Student: The target is a DUF3562 domain-containing protein from Mycolicibacterium, possibly just one domain of it. Its binding site spans helical stretches and the loop between them, and the binder is a nanobody.

The target sequence is: MTPTSEQRMIEQLLERLVATHPSVPSERVAEVVHAIHAQFDERPLREYVPLFVERSAKRELSQLSAVDA

The starting nanobody is: EVQLVESGGGLVQPGGSLRLSCAASGFTFSDYLMSWVRQAPGKGLEWIGTILEDGTLLYNPSLKSLVTISRDNSKNTLYLQMNSLRAEDTATYYCAALDASKLFLDVHDYDYWGQGTTVTVSS

Predicted complex (target, then binder):
């Protein structure tokens, strides 16, 4: 995984999460994604970082949507 | 009481194959991601791979051609198939579990560990 590829995949999953969680402001979605992504900054194995970022972000955003509903 | 018990280790010749099992109890197996991790003598922990609760497979790229991970939720059992074994694959092999709701960052994040089973590859 190159840093450019990883960043592109993070940007793509952010767009998907914004689109699939319309009750959550897009700014808040971005905050969630970037905070989770930052937890991987020091980790050497990068191959699956976007997968785990998306998994954790979906869980957190679903909790935010449930509270707002 | 949570238990992870590895089995199937032993002595095998170079080029050989071995299947390890990890029997789990004391937690809801289907809610956990499961991993294999190994430690060669005098070395640190090396992540082999992870199978997610939905069956998605993640492998250490350096080992991907040598290993196959599977799980059987009806038997609460995790499996590791290893092929074309070499002397450098000599290690203690551990299974480990992490709640699927948690973020997997590295080998230090697991909730539960087995005792390990030793594999020796020697002619």

How do they meet?

Tutor: The target's helices contribute Ile36, Gln39, Phe40, Leu51, Phe52, Arg55, Ser56 and Arg59, and its loop adds Arg43, Pro44, Leu45, Glu47 and Tyr48. The nanobody engages mainly through CDR2 and CDR3. Numbering runs sequentially along each chain, without an antibody scheme. All structures and outcomes here are computed predictions, untested by experiment.

Student: In the first trial, the binder's CDR2 Leu58 starts against target Tyr48 and Phe52, and its CDR3 Leu105 against target Gln39, Phe40 and Arg43. What happens to binding with Leu58Trp and Leu105Ser?

Tutor: Binding probably deteriorates, so the starting design remains the current lead. No reliable bound structure emerges. Tryptophan may be too bulky, or serine may give up useful packing.

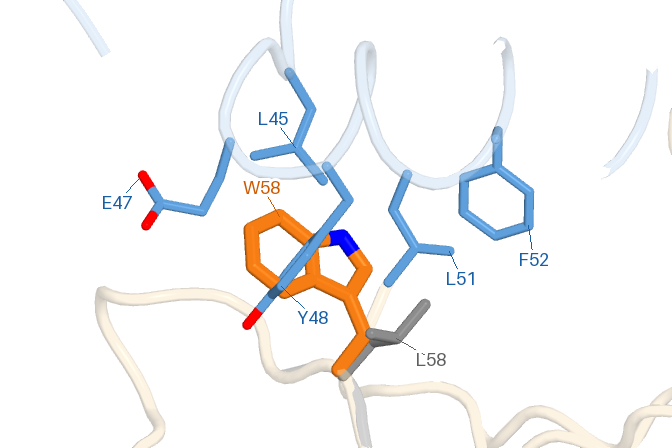
Leu58Trp near target Tyr48 and Phe52, with the old side chain gray, the new one orange and target residues blue. Here and below, any dashes link polar atoms that lie close in one sampled model; some don't hold up in repeat predictions, and the text doesn't count them.

Student: The binder's CDR3 Phe104 touches target Phe52. How does Phe104Leu, together with the same Leu105Ser, change binding?

Tutor: It boosts predicted binding greatly, and both substitutions enter the current lead. Leu104 touches target Leu45 as well as Phe52. Ser105 rests against target Phe40 and Arg43, hydrogen-bonds to that arginine, and forms a backbone-to-backbone hydrogen bond with target Leu45. Elsewhere, binder Leu33 gains contact with target Phe52, binder Asp106 with target Pro44, and binder Asp109 forms a salt bridge to target Arg43.

Smaller side chains may let CDR3 settle closer, though neither substitution can take sole credit. Serine is evidently acceptable here, which casts suspicion on the earlier tryptophan.

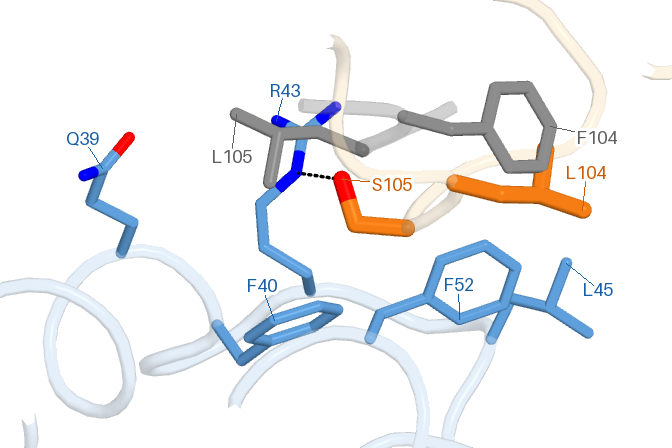
Phe104Leu and Leu105Ser with target Phe40, Arg43, Leu45 and Phe52.

Student: Binder Leu33, in CDR1, now meets target Phe52, while Asp106, in CDR3, touches target Pro44 and pairs with Arg43. Would Leu33Tyr with Asp106Trp be a gain or a loss?

Tutor: A large predicted loss, with no trustworthy placement of the binder. Tryptophan cannot keep the salt bridge, and either new ring might crowd the interface.

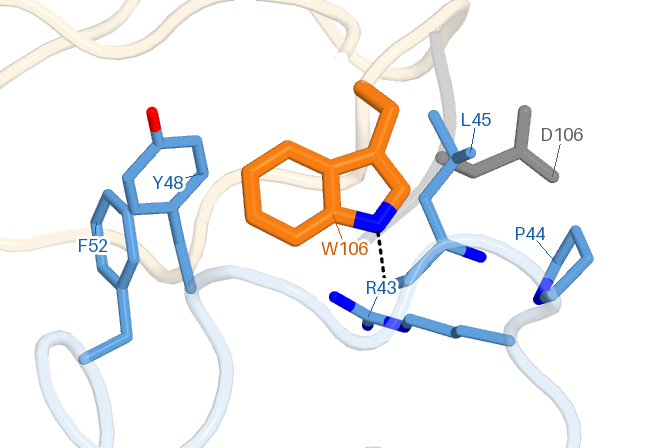
Asp106Trp with target Arg43, Pro44 and Leu45.

Student: The binder's CDR3 Leu103 nestles among target Ile36, Gln39, Phe40 and Phe52, sharing the last with binder Leu33. Is Leu103Phe with Leu33Ile a help, a hindrance or neither?

Tutor: A major hindrance, as modelled. Ile33 still touches target Phe52, and Phe103 keeps leucine's partners while adding target Ser56. The contacts don't explain the drop: touching more of the target need not mean fitting it better.

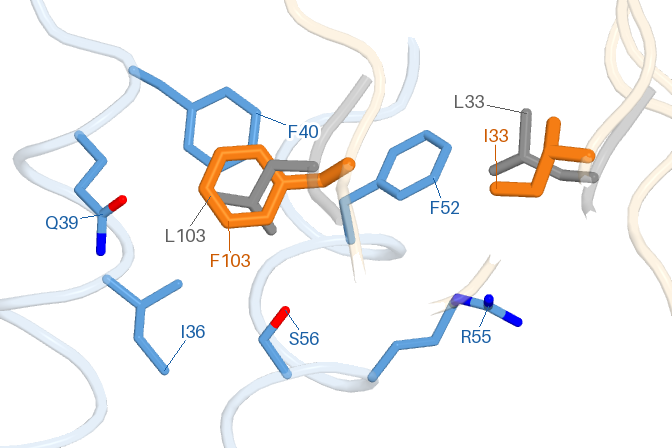
Leu103Phe and Leu33Ile with target Ile36, Phe40, Phe52 and Ser56.

Student: The binder's CDR2 Leu52 lies against target Phe52 and Arg55, and its Asp106 against target Arg43 and Pro44. What happens with Leu52Gln and Asp106Tyr?

Tutor: Binding probably deteriorates sharply, and the new contacts are uncertain. Putting a polar amide beside an aromatic ring while removing a charge partner for arginine could cost on both sides.

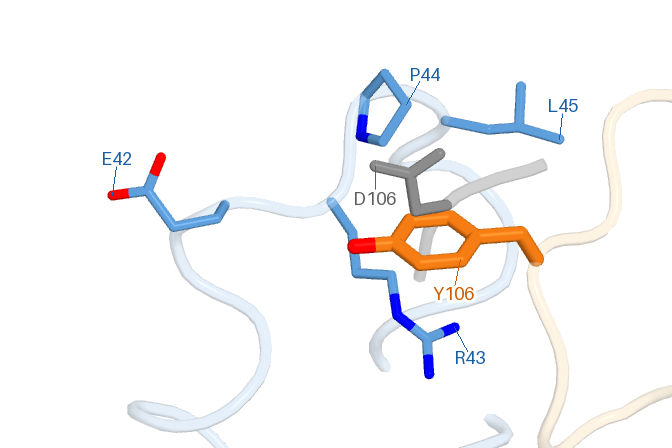
Asp106Tyr with target Arg43, Pro44 and Leu45.

Student: In the current lead, binder Leu58 touches target Tyr48, Leu51 and Phe52, while CDR3 Ser101 only grazes target Arg59. How do Leu58Asn and Ser101Thr change binding?

Tutor: They erode predicted binding severely, leaving no dependable structure of the complex. Asparagine seems a poor match for that hydrophobic patch, although threonine's extra methyl may also matter.

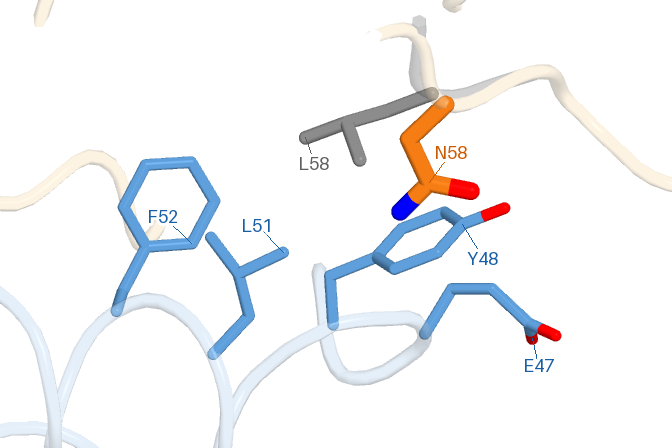
Leu58Asn with target Tyr48, Leu51 and Phe52.

Student: The binder's CDR2 Glu53 forms a salt bridge with target Arg55, as its CDR3 Asp109 does with target Arg43. Would Glu53Asp with Asp109Glu be a gain or a loss?

Tutor: A heavy loss is predicted, and the binder's position becomes unclear. Both charges survive, but one side chain shortens and the other lengthens, so reach may matter for at least one bridge.

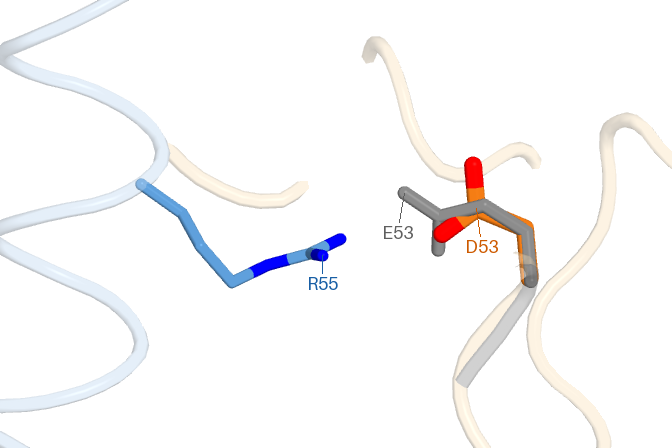
Glu53Asp with target Arg55.

Student: What is your verdict on Leu58Glu with Asp109Glu, changing the leucine on target Tyr48, Leu51 and Phe52 and the aspartate paired with target Arg43?

Tutor: A serious hindrance in the prediction, which settles on no clear complex. Burying a carboxylate against hydrophobic residues is usually costly, but Asp109Glu appears in the previous loss too and may contribute.

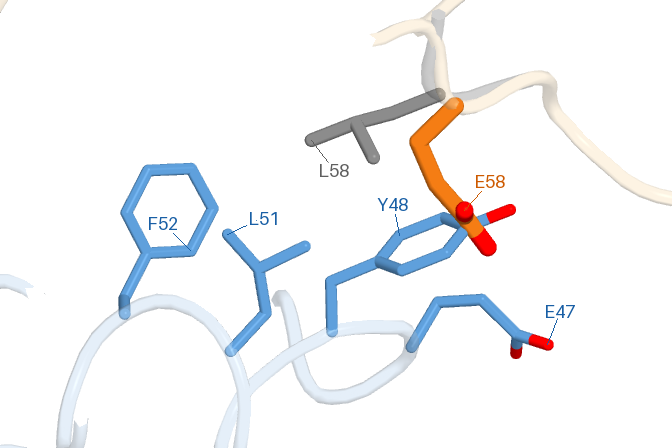
Leu58Glu with target Glu47, Tyr48, Leu51 and Phe52.

Student: The binder's CDR2 Tyr59 makes a backbone hydrogen bond to target Tyr48, and its Ser105 engages target Phe40, Arg43 and Leu45. What happens with Tyr59Phe and Ser105Gly?

Tutor: Binding probably improves, and the current lead takes on both substitutions. Phe59 keeps the bond to target Tyr48, while Gly105 keeps only the backbone bond with target Leu45. Binder Leu104 loses its contact with target Leu45, and binder Asp106 its salt bridge to target Arg43.

These lost contacts don't explain an improvement. Glycine's flexibility might ease the backbone pairing, but removing the tyrosine hydroxyl could also contribute.

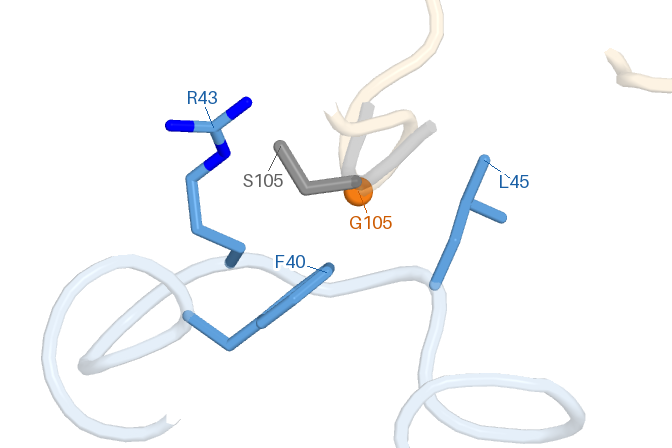
Ser105Gly with target Phe40, Arg43 and Leu45.

Student: Binder Leu58 now rests on target Tyr48 and Phe52, and the backbone of CDR3 Ala100 hydrogen-bonds to target Arg55 and Arg59. How do Leu58Tyr and Ala100Trp change binding?

Tutor: They are expected to erode it greatly, and no convincing arrangement appears. Both add bulk, and tryptophan might push the backbone away from the arginines.

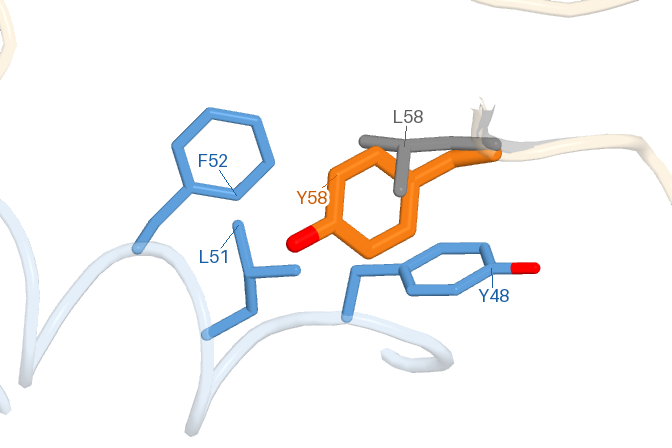
Leu58Tyr with target Tyr48, Leu51 and Phe52.

Student: Binder Leu103 sits among target Ile36, Gln39, Phe40 and Phe52, and binder Asp109 pairs with target Arg43. Would Leu103Ile with Asp109Ala be a gain or a loss?

Tutor: A large computed loss, without reliable contacts to inspect. Alanine cannot form the salt bridge, and isoleucine branches nearer the backbone than leucine, which may spoil the fit.

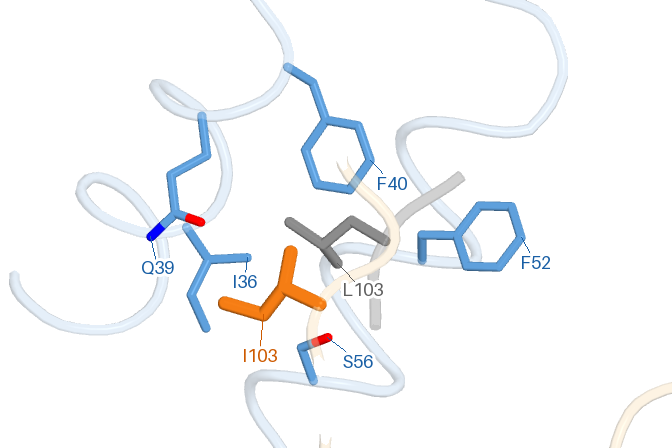
Leu103Ile with target Ile36, Gln39, Phe40 and Phe52.

Student: Back at the leucine on target Tyr48 and Phe52 and the alanine bonded to target Arg55 and Arg59, is Leu58Met with Ala100Trp a help or a hindrance?

Tutor: A strong hindrance is predicted, with the binding geometry unresolved. Methionine is a fairly mild replacement for leucine, so the recurring tryptophan is the likelier culprit, though it is never tried alone.

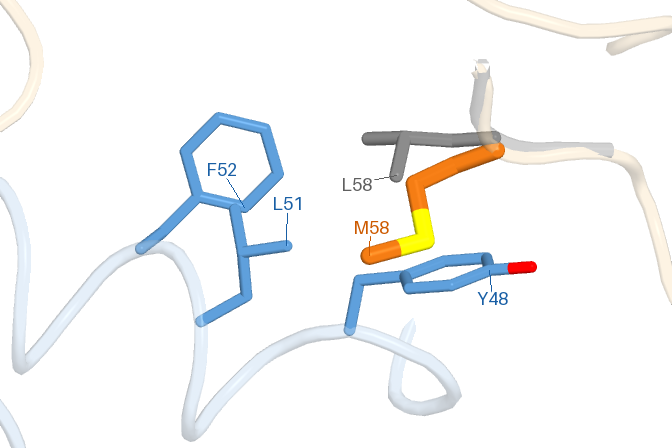
Leu58Met with target Tyr48, Leu51 and Phe52.

Student: Binder Gly105 pairs with the backbone of target Leu45, while binder Leu58 covers target Tyr48 and Phe52. What happens with Leu58Pro and Gly105Val?

Tutor: Binding probably deteriorates badly, and the nanobody cannot be placed with confidence. Proline and valine both restrict backbone shape, which could disturb the hydrogen bonds at binder positions 59 and 105.

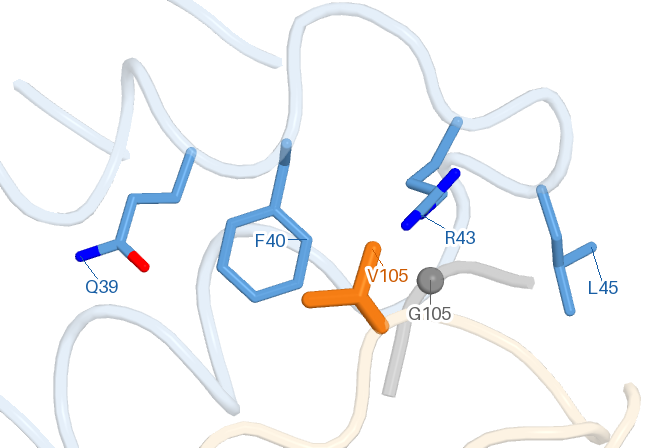
Gly105Val with target Gln39, Phe40, Arg43 and Leu45.

Student: How do Leu58Gln and Ala100Ile change binding, given the leucine's contact with target Tyr48 and Phe52 and the alanine's bonds to target Arg55 and Arg59?

Tutor: They erode modelled binding steeply, yielding no credible complex. Glutamine may be too polar for the aromatic patch, and isoleucine too large for alanine's place.

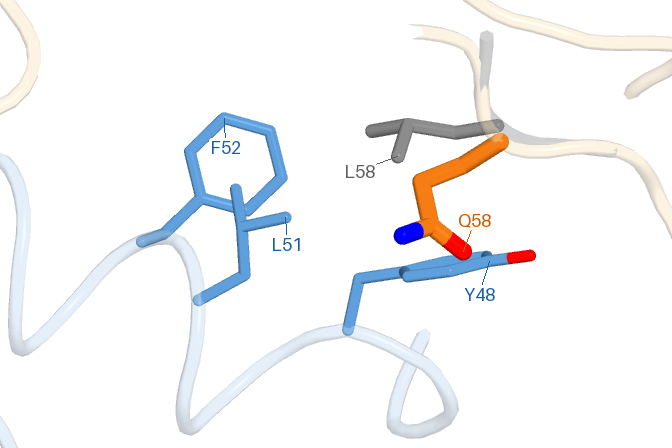
Leu58Gln with target Tyr48, Leu51 and Phe52.

Student: Binder Ala100 and Gly105 both use their backbones, the first with target Arg55 and Arg59, the second with target Leu45. Would Ala100Ser with Gly105Phe be a gain or a loss?

Tutor: A large predicted loss. Ser100 keeps its backbone bonds. Phe105 lies against target Gln39, Phe40 and Arg43, as the original leucine does, but lacks the bond with target Leu45. Binder Leu33, Asp106 and Asp109 also let go of target Phe52, Pro44 and Arg43, respectively.

That undoes much of what the second trial adds, suggesting that bulk at position 105 holds CDR3 away from the target's loop.

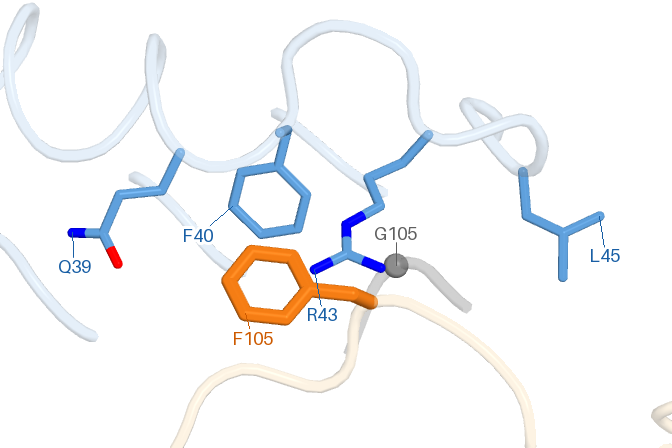
Gly105Phe with target Gln39, Phe40, Arg43 and Leu45.

Student: Binder Phe59 bonds through its backbone to target Tyr48, and binder Leu104 touches target Phe52. What is your verdict on Phe59Thr with Leu104Tyr?

Tutor: A major hindrance, as computed, with no well-defined interface. Tyrosine returns a ring to position 104, where leucine may fit better, and threonine might alter the local shape of CDR2.

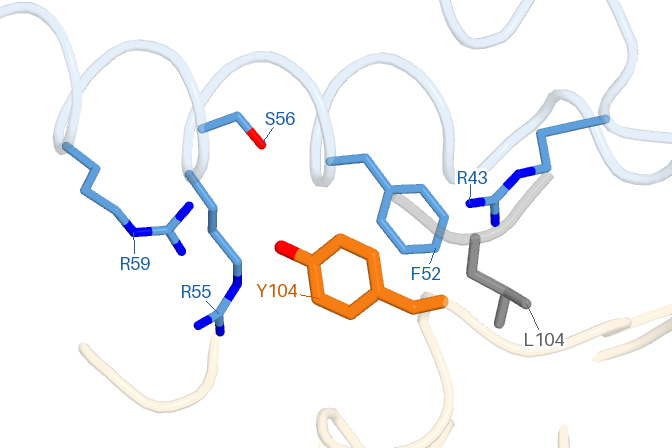
Leu104Tyr with target Arg43, Phe52 and Arg55.

Student: Take binder Leu103 again, among target Ile36, Gln39, Phe40 and Phe52, and binder Asp109, opposite target Arg43. What happens with Leu103Ile and Asp109His?

Tutor: Binding probably deteriorates greatly, and the contacts cannot be trusted. Histidine, like alanine, lacks the negative charge, but both come with Leu103Ile, so charge and shape remain entangled.

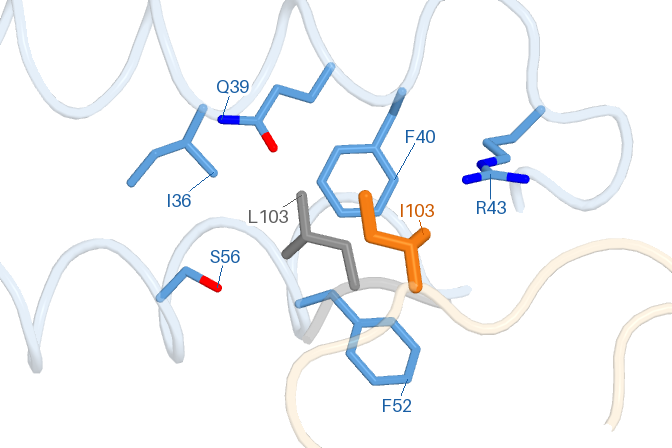
Leu103Ile with target Ile36, Phe40, Arg43 and Phe52.

Student: Binder Leu52 leans on target Phe52 and Arg55, while CDR3 Lys102 just brushes that phenylalanine. How do Leu52Trp and Lys102Ile change binding?

Tutor: They erode predicted binding severely, leaving the bound arrangement in doubt. Tryptophan may overfill leucine's space, and isoleucine could reshape CDR3 even from the edge of the interface.

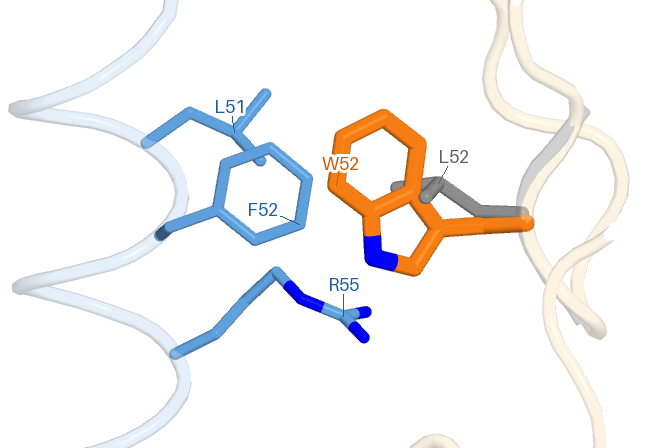
Leu52Trp with target Leu51, Phe52 and Arg55.

Student: Binder Asp106 touches target Pro44, and binder Leu103 still meets target Ile36, Gln39, Phe40 and Phe52. Would Leu103Lys with Asp106Trp be a gain or a loss?

Tutor: A steep loss is expected, and no reliable complex results. Lysine would bring a charge into a mostly hydrophobic pocket, and tryptophan may crowd the target's loop.

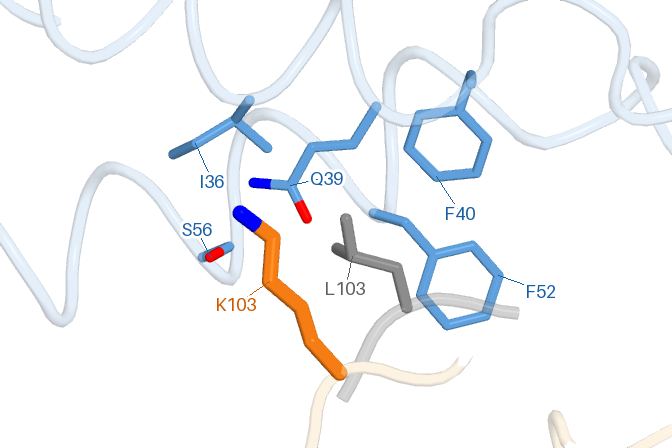
Leu103Lys with target Ile36, Gln39, Phe40 and Phe52.

Student: Where does that leave the design?

Tutor: The best overall comes from the ninth trial and carries Tyr59Phe, Phe104Leu and Leu105Gly relative to the start. It is predicted to bind far better than the starting nanobody, with a confidently modelled interface.

Its sequence is: EVQLVESGGGLVQPGGSLRLSCAASGFTFSDYLMSWVRQAPGKGLEWIGTILEDGTLLFNPSLKSLVTISRDNSKNTLYLQMNSLRAEDTATYYCAALDASKLLGDVHDYDYWGQGTTVTVSS

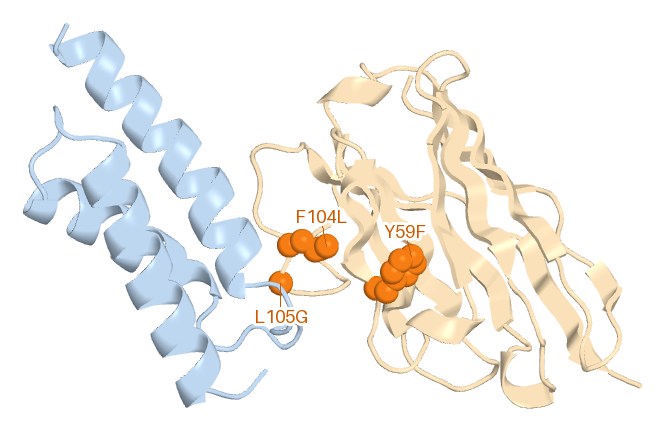
The whole final complex, with the target pale blue, the binder pale orange and side chains that differ from the start as orange spheres.

Student: What does this target want from a binder?

Tutor: The predictions favor medium-sized hydrophobic side chains around target Phe52, supplied by binder leucines 33, 52, 58, 103 and 104. Leu103 also reaches target Ile36 and Phe40, while Leu58 and the binder's framework Trp47 cover target Tyr48.

They also favor a small residue at binder position 105, glycine or serine, whose backbone can pair with target Leu45. Binder Phe59 and Ala100 add backbone bonds, to target Tyr48 and to target Arg55 and Arg59 respectively. For charge pairing, they favor keeping binder Glu53 opposite target Arg55 and binder Asp109 opposite target Arg43.

They disfavor added bulk at binder positions 100, 105 and 106, aromatic or polar replacements for the leucines, and removing or resizing those two acids. Even trials that turn leucine into isoleucine or methionine fare poorly. Since every trial changes two residues, these warnings are firmer for the pairs than for any single substitution.